Researcher: The target is a bacterial SnoaL-like domain-containing protein: MPGIQRHPNVDLAVRYHRAVARGATGADLARFFHPDVVQREFPNALVPEGAVRDLAAILEAAERGRRVLAEQDFEVLDAVAADGRAALELRWRGTLAVPLGGLPAGHRLRARIGVFLVIRDGLIVSQHNYDCYEQPLP

The starting design is a 67-residue minibinder: YEEGLTPEERELLREMRKGDFFRFFFNYYLMGIGPPLSEEEEAEAEEKNRRFAKLYEKIEEIKEAQR

The predicted pose of the binder on its target:
């Protein structure tokens, strides 16, 4: 993989995102996280207040998303890791399974994502997301 | 195209234009924000979402016919 750093924490981050893309929920998703994980989504065009999630909220969000996305994928554009941390630049694409406020089912949403992880003992304990949606919506 | 809508559809259009429902639906379902809704509340939200989608389709058809 030219241009992508080889590191166990990058491998973990890639596996995590592949699990999310497959629609992992429950135990299949929870296994990536330290029980005390904090996931922060910083303010962006679609989530202007941002969000903070603990493990239970992460799992709940995955369940809700599974109902409304027909598919999604993450393309890893770049990745680095050091000192128990990993940072990835991703391109996300999601396809609606149902309409969304006037957008039809089958509509595709796109975002460029910066994600920063702190990993302890092979488990994600901190996740910061900076999501730049390519299609601003009301 | 508003002339081609029923009074009920015009009211729904006004609601759709505020964007409050779009942000709620996106945040709840795609971002997982907010406590879980009851089954009844989710059914109501999903039905409203379908009504918005139908309204959008109708408006697009009217606009196409007016070209």
């Amino acid at each position: 993989m030219p241009g992508i750093q080889r590191h166990p924490n990058v491998d973990l981050a890639v596996r995590y995102h592949r699990a999310v893309a497959r629609g992992a929920t429950g135990a299949d998703l929870a296994r990536f996280f330290h029980p005390d994980v904090v996931q922060r989504e910083f303010p962006n065009a679609l989530v202007p207040e941002g969000a903070v999630r603990d493990l239970a909220a992460i799992l709940e969000a995955a369940e809700r998303g599974r109902r409304v996305l027909a598919e999604q994928d993450f393309e890893v554009l770049d990745a680095v890791a050091a000192d128990g941390r990993a940072a990835l630049e991703l391109r996300w694409r999601g396809t609606l399974a149902v309409p969304l406020g006037g957008l039809p089912a089958g509509h595709r949403l796109r975002a460029r994502i910066g994600v920063f992880l702190v990993i302890r003992d092979g488990l994600i304990v901190s996740q910061h997301n900076y999501d730049c949606y390519e299609q601003p919506l009301p | 195209y508003e002339e081609g809508l029923t009074p009920e559809e015009r009211e729904l259009l006004r609601e759709m234009r505020k964007g409050d429902f779009f942000r709620f639906f996106f945040n709840y379902y795609l971002m997982g924000i907010g406590p879980p809704l009851s089954e009844e509340e989710e059914a109501e939200a999903e039905e409203k979402n379908r009504r918005f989608a139908k309204l959008y389709e109708k408006i697009e058809e009217i606009k196409e016919a007016q070209r």

What is the site like?

Modeller: It is mostly loops, including the target's A45 to P48, P99 to P104 and P136 to P138, along with helix residues such as V68 and strand residues such as H107. Leucines, prolines and glycines are plentiful. Every structure and outcome here comes from computational prediction, so real binding may differ.

Researcher: What does Y28I do in the binder's second helix?

Modeller: Predicted binding is reduced. Neither this mutant nor the starting design can be placed reliably on the target, so contacts offer no explanation. The start remains the incumbent, our best design so far.

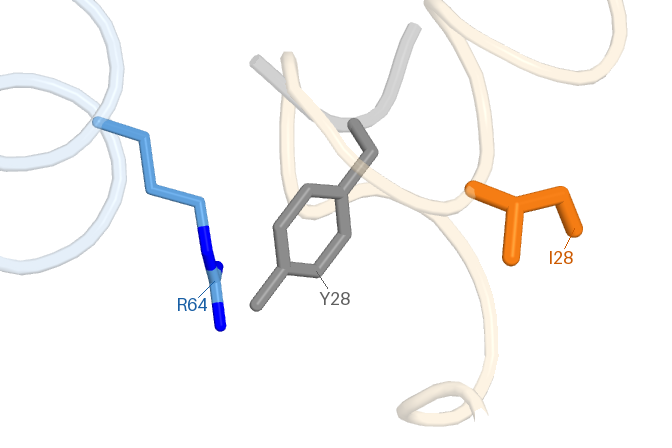
Y28I near target R64, with the old side chain gray, the new one orange and target residues blue. Each close-up shows one of several predicted models, with close polar atoms joined by dashes; the discussion ignores those that don't recur across predictions.

Researcher: And N49Q, in the third helix?

Modeller: It scores below the incumbent. Glutamine extends the amide by one carbon, but with no dependable pose before or after, the cause is unclear.

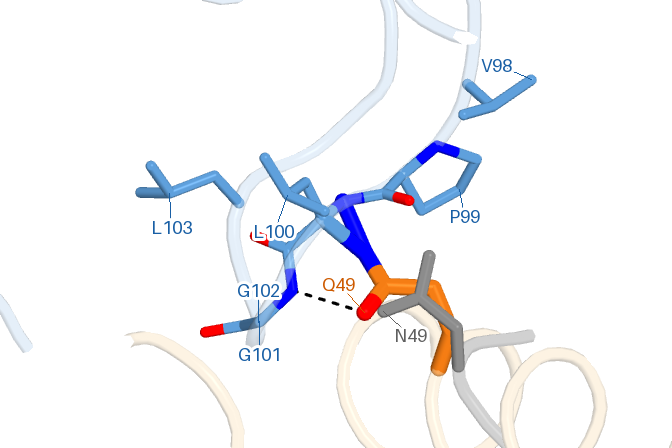
N49Q beside target V98 to L103.

Researcher: What about A53V, one turn along?

Modeller: Predicted binding is greatly improved, and the change is kept. The binder now has a defined pose, with V53 against target G102 and P104. Valine's extra methyl groups probably reach a loop surface that alanine cannot cover.

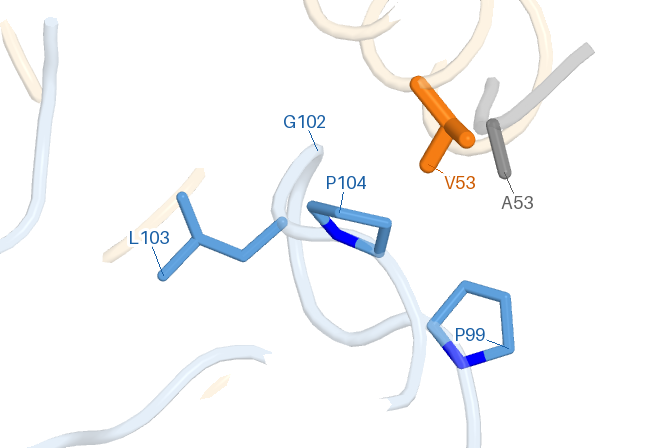
A53V with target P99, G102, L103 and P104.

Researcher: How does M16W fare in the first helix?

Modeller: It is predicted to be advantageous, making A53V+M16W the incumbent. Methionine touches only target P138. Tryptophan keeps that contact, adds G102, L103 and L137, and hydrogen-bonds to the G101 backbone. Its broad ring and NH seem suited to bridging the two loops, although some contacts elsewhere are exchanged.

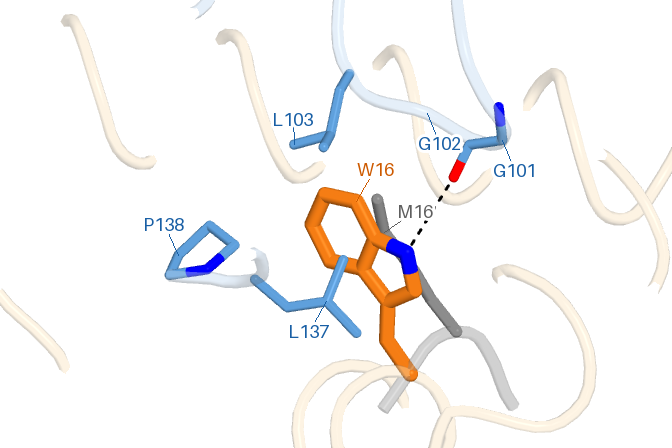
M16W with target G101 to L103, L137 and P138.

Researcher: What happens with Y56D in the third helix?

Modeller: Predicted binding is sharply reduced. Tyrosine lies against target L103, P104 and H107 and hydrogen-bonds to that histidine. With aspartate the pose becomes uncertain, plausibly because a short, charged group cannot cover this largely nonpolar patch.

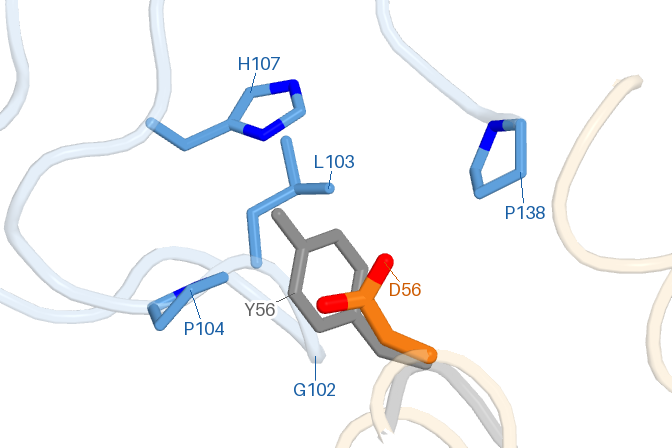
Y56D overlaid on the earlier pose, near target L103, P104 and H107.

Researcher: And F21E, in the second helix?

Modeller: This mutant scores below the incumbent. Phenylalanine rests on target G101, whereas glutamate finds no lasting partner and the binder shifts. Glycine leaves the backbone accessible, which likely suits a flat ring better than a carboxylate.

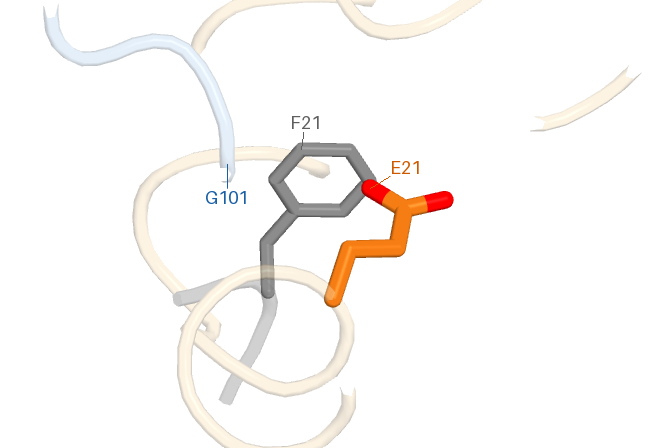
F21E beside target G101.

Researcher: What about F22S next door?

Modeller: It is predicted to be very damaging. Binder F22 touches three target loops, through L46, L100, L103, P136 and L137. Small, polar serine presumably leaves that hydrophobic junction empty, and no reliable pose remains.

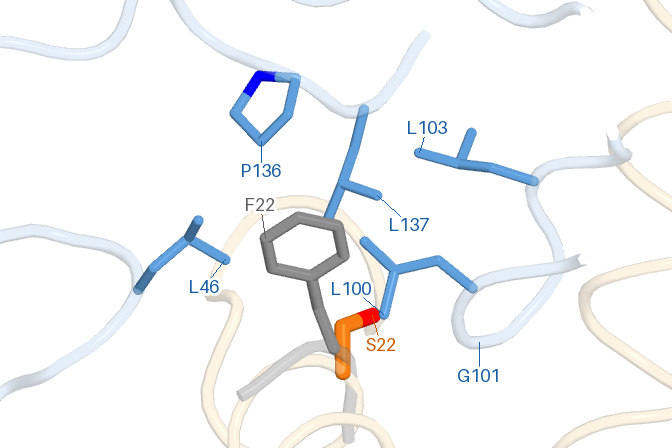
F22S overlaid on the earlier pose, among target L46, L100, L103, P136 and L137.

Researcher: Back at binder position 49, what does N49K do?

Modeller: It scores far below the incumbent. In the incumbent, asparagine hydrogen-bonds to the backbone of target G102. Lysine, longer and charged, may be unable to reproduce that geometry, and the binder's placement becomes doubtful.

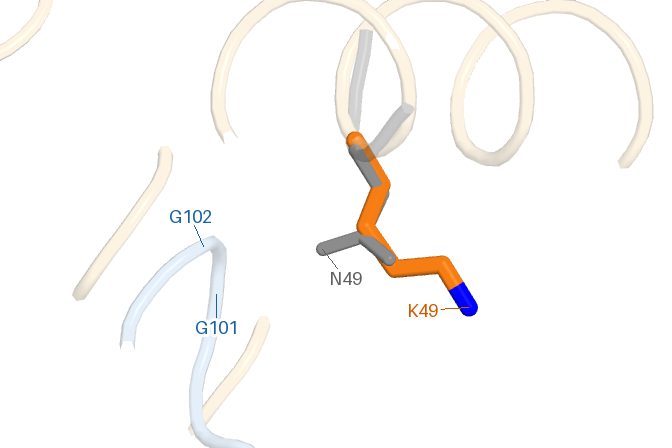
N49K overlaid on the earlier pose, by target G101 and G102.

Researcher: How about L30V in the second helix?

Modeller: Predicted binding is much reduced. Leucine contacts target V68, V98 and L100, while valine keeps V68 and L100 but misses V98. Neighbouring binder M31 also loses target R64. The shorter side chain probably fills this hydrophobic space less well.

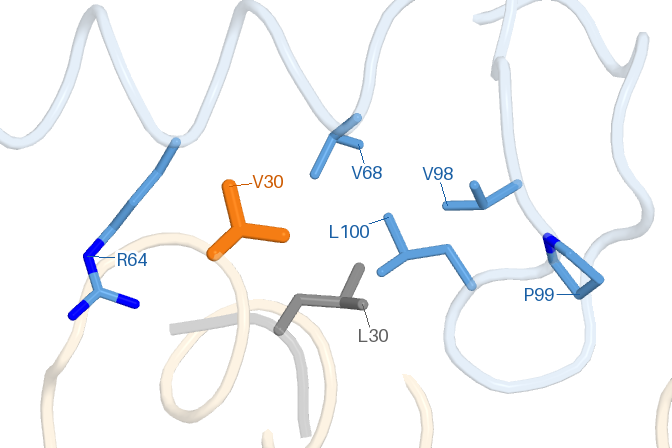
L30V with target R64, V68, V98 and L100.

Researcher: And L30Y?

Modeller: This one scores above the incumbent, which becomes A53V+M16W+L30Y. Tyrosine retains target V68 and L100 and trades V98 for G65 and L69, while binder F26 and M31 pick up target V47. So the V98 contact is dispensable, and what seems to matter is enough nonpolar bulk to fill the space.

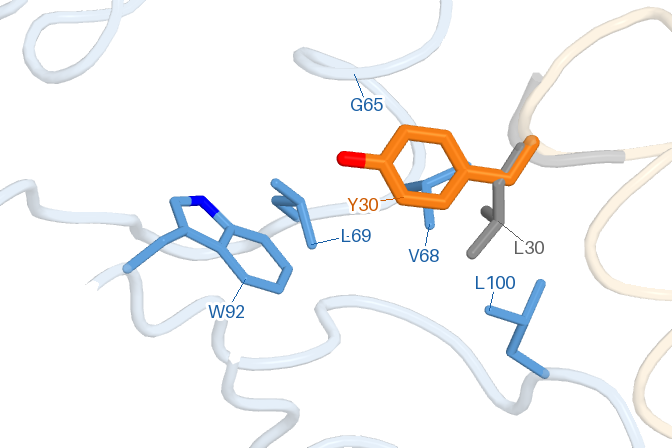
L30Y with the old binder overlaid on the new pose, near target G65, V68, L69 and L100.

Researcher: What does W16Y do?

Modeller: Predicted binding is greatly reduced. Tryptophan spans two target loops and bonds to the G101 backbone, but tyrosine gives no trustworthy pose. An aromatic ring alone is apparently insufficient, perhaps because its shape and donor position differ.

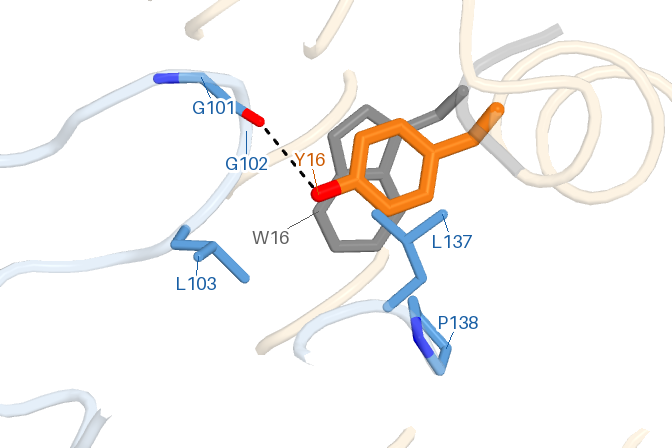
W16Y with target G101 to L103, L137 and P138.

Researcher: What about Y28F?

Modeller: It scores far below the incumbent. Both rings only graze target R64, and the one contact gained is between binder R23 and target P48. The contacts do not explain why removing the hydroxyl costs so much.

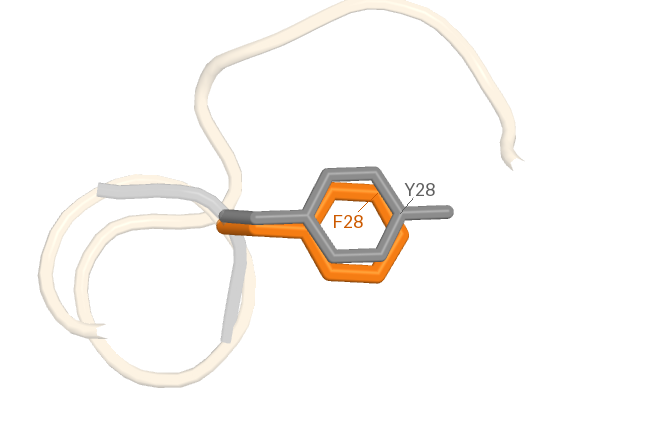
Y28F on the binder in close-up.

Researcher: And W16V?

Modeller: The change is predicted to be severely damaging, and the pose is no longer clear. Valine has neither tryptophan's reach across target L103, L137 and P138 nor a side-chain donor for G101, which likely accounts for the loss.

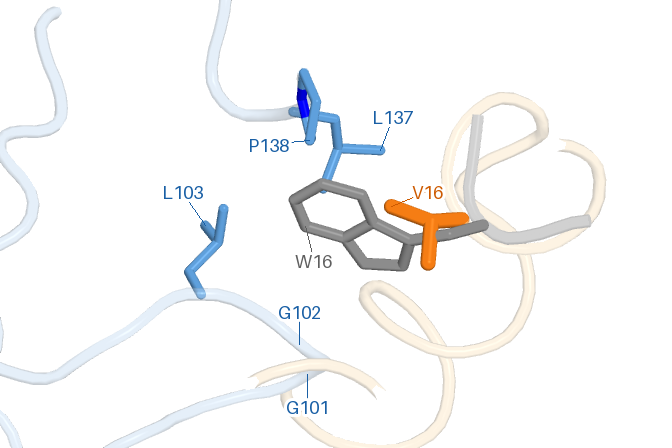
W16V beside target G101 to L103, L137 and P138.

Researcher: How does R23T fare in the second helix?

Modeller: Predicted binding is strongly reduced. Arginine merely brushes target A45, L46 and P48. Threonine settles against P48, but binder F22 loses target L100. A beta-branched residue may disturb the helix carrying F22, though that is only an inference.

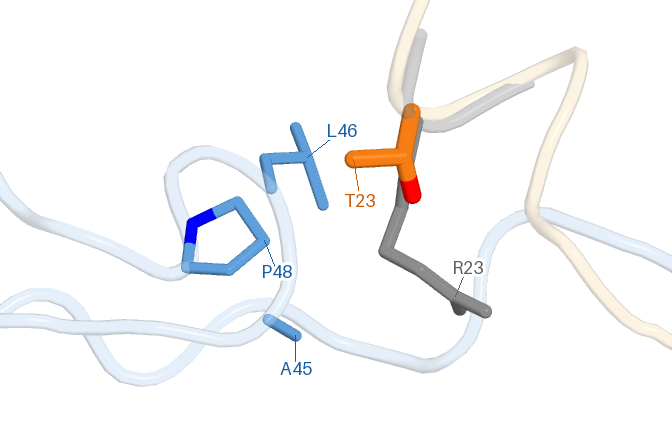
R23T with target A45, L46 and P48.

Researcher: What about F25L in the same helix?

Modeller: The mutant falls far below the incumbent. Phenylalanine covers target L100 and G101, and leucine reaches only G101. Binder Y30 also loses target L100, although binder Y29 gains it. The broad ring probably helps keep this helix seated on the loop.

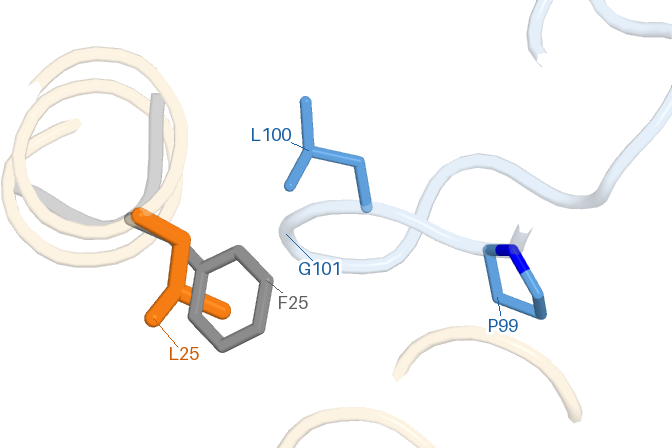
F25L beside target P99, L100 and G101.

Researcher: And N49L?

Modeller: It is predicted to be highly damaging. In this incumbent, asparagine hydrogen-bonds to the backbone of target G101 and G102. Leucine is similar in size but its side chain cannot make those bonds, and the pose is unresolved. Together with glutamine and lysine, this suggests a need for a short amide.

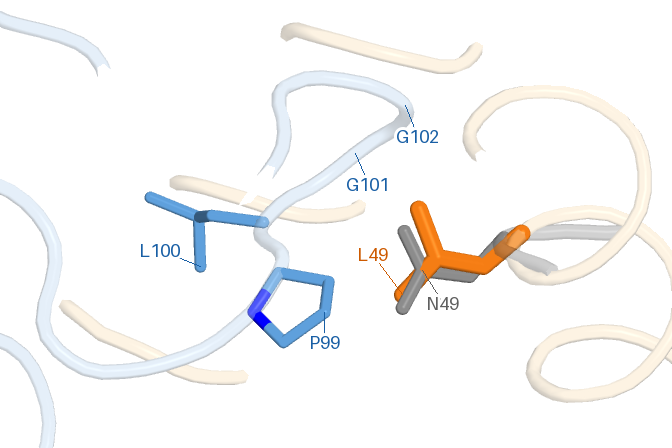
N49L overlaid on the earlier pose, by target P99 to G102.

Researcher: What does Y30Q do?

Modeller: Predicted binding is heavily reduced. Tyrosine fits against target G65, V68, L69 and L100, whereas glutamine leaves the binder without a convincing placement. A flexible polar side chain seems a poor match for that greasy surface.

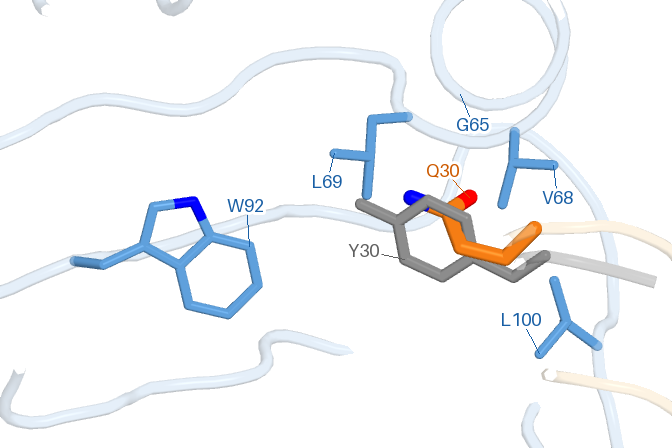
Y30Q among target G65, V68, L69, W92 and L100.

Researcher: How about Y56L?

Modeller: It scores far below the incumbent, with an uncertain pose. Leucine is hydrophobic but lacks the ring that covers target L103 and P104 and the hydroxyl available to H107. Since aspartate also fares badly, both features may matter, though neither mutant separates them.

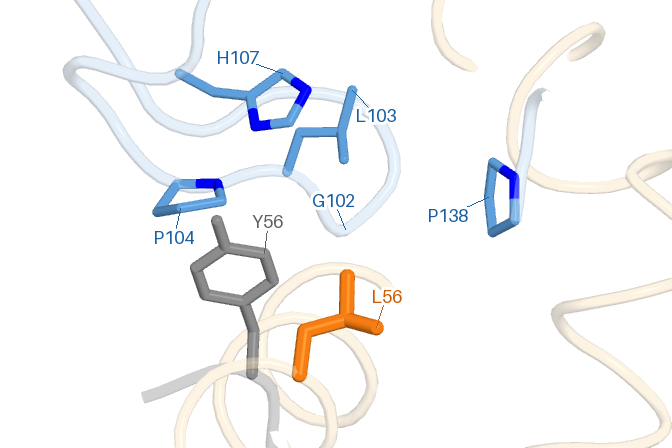
Y56L near target L103, P104 and H107.

Researcher: And R23Q?

Modeller: Predicted binding is essentially unchanged, so the incumbent keeps arginine. In place of arginine's glancing contacts, glutamine hydrogen-bonds to the backbone of target A45 and leans on P48, without a net benefit. Both residues suit helices better than threonine, which may matter more here than an added bond.

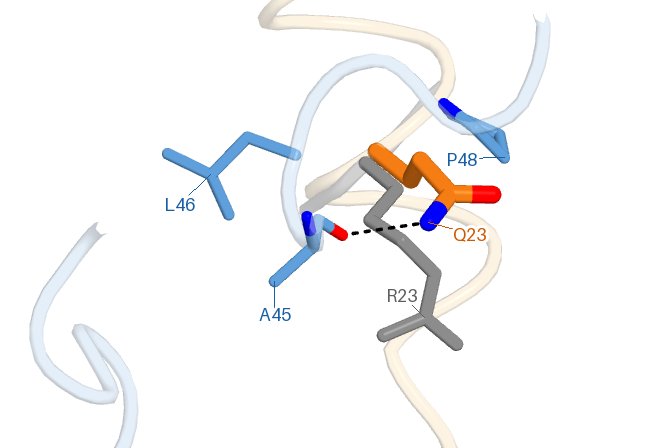
R23Q with target A45, L46 and P48.

Researcher: Which design comes out best overall?

Modeller: M16W+L30Y+A53V, which scores far above the start and has a confidently predicted interface: YEEGLTPEERELLREWRKGDFFRFFFNYYYMGIGPPLSEEEEAEAEEKNRRFVKLYEKIEEIKEAQR

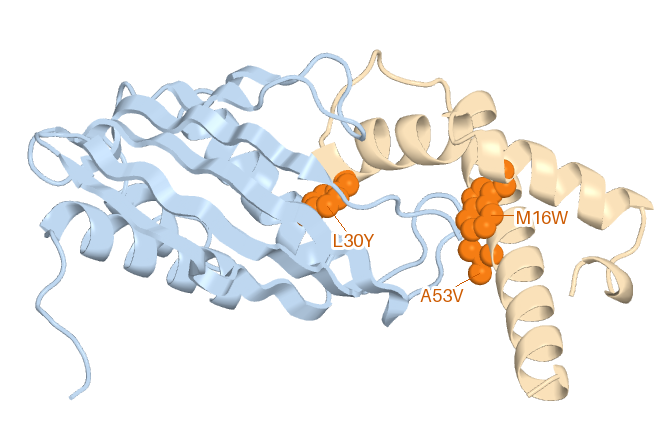
The whole final complex, with the target pale blue, the binder pale orange and the side chains from M16W+L30Y+A53V as orange spheres.

Researcher: So what does this target want from a binder?

Modeller: The predictions favor aromatic and nonpolar side chains around the target's L100 to P104 stretch, backed by hydrogen bonds to loop backbone. On the binder's first helix, they favor tryptophan at 16, bridging two loops. On the second, they favor phenylalanines at 21, 22 and 25, and tyrosine at 30 reaching the target's helix. On the third, they favor asparagine at 49 for backbone bonds, valine at 53 for packing, and tyrosine at 56 against target H107. Binder R17, F26, N27 and M31 also make modelled contacts, but no mutant tests them.

The predictions disfavor shrinking those aromatic residues, replacing them with charged or small polar ones, and lengthening or removing the amide at binder position 49. Even lightly contacting binder positions call for care: 28 does best as tyrosine, and at 23 glutamine is predicted to be tolerated and threonine damaging.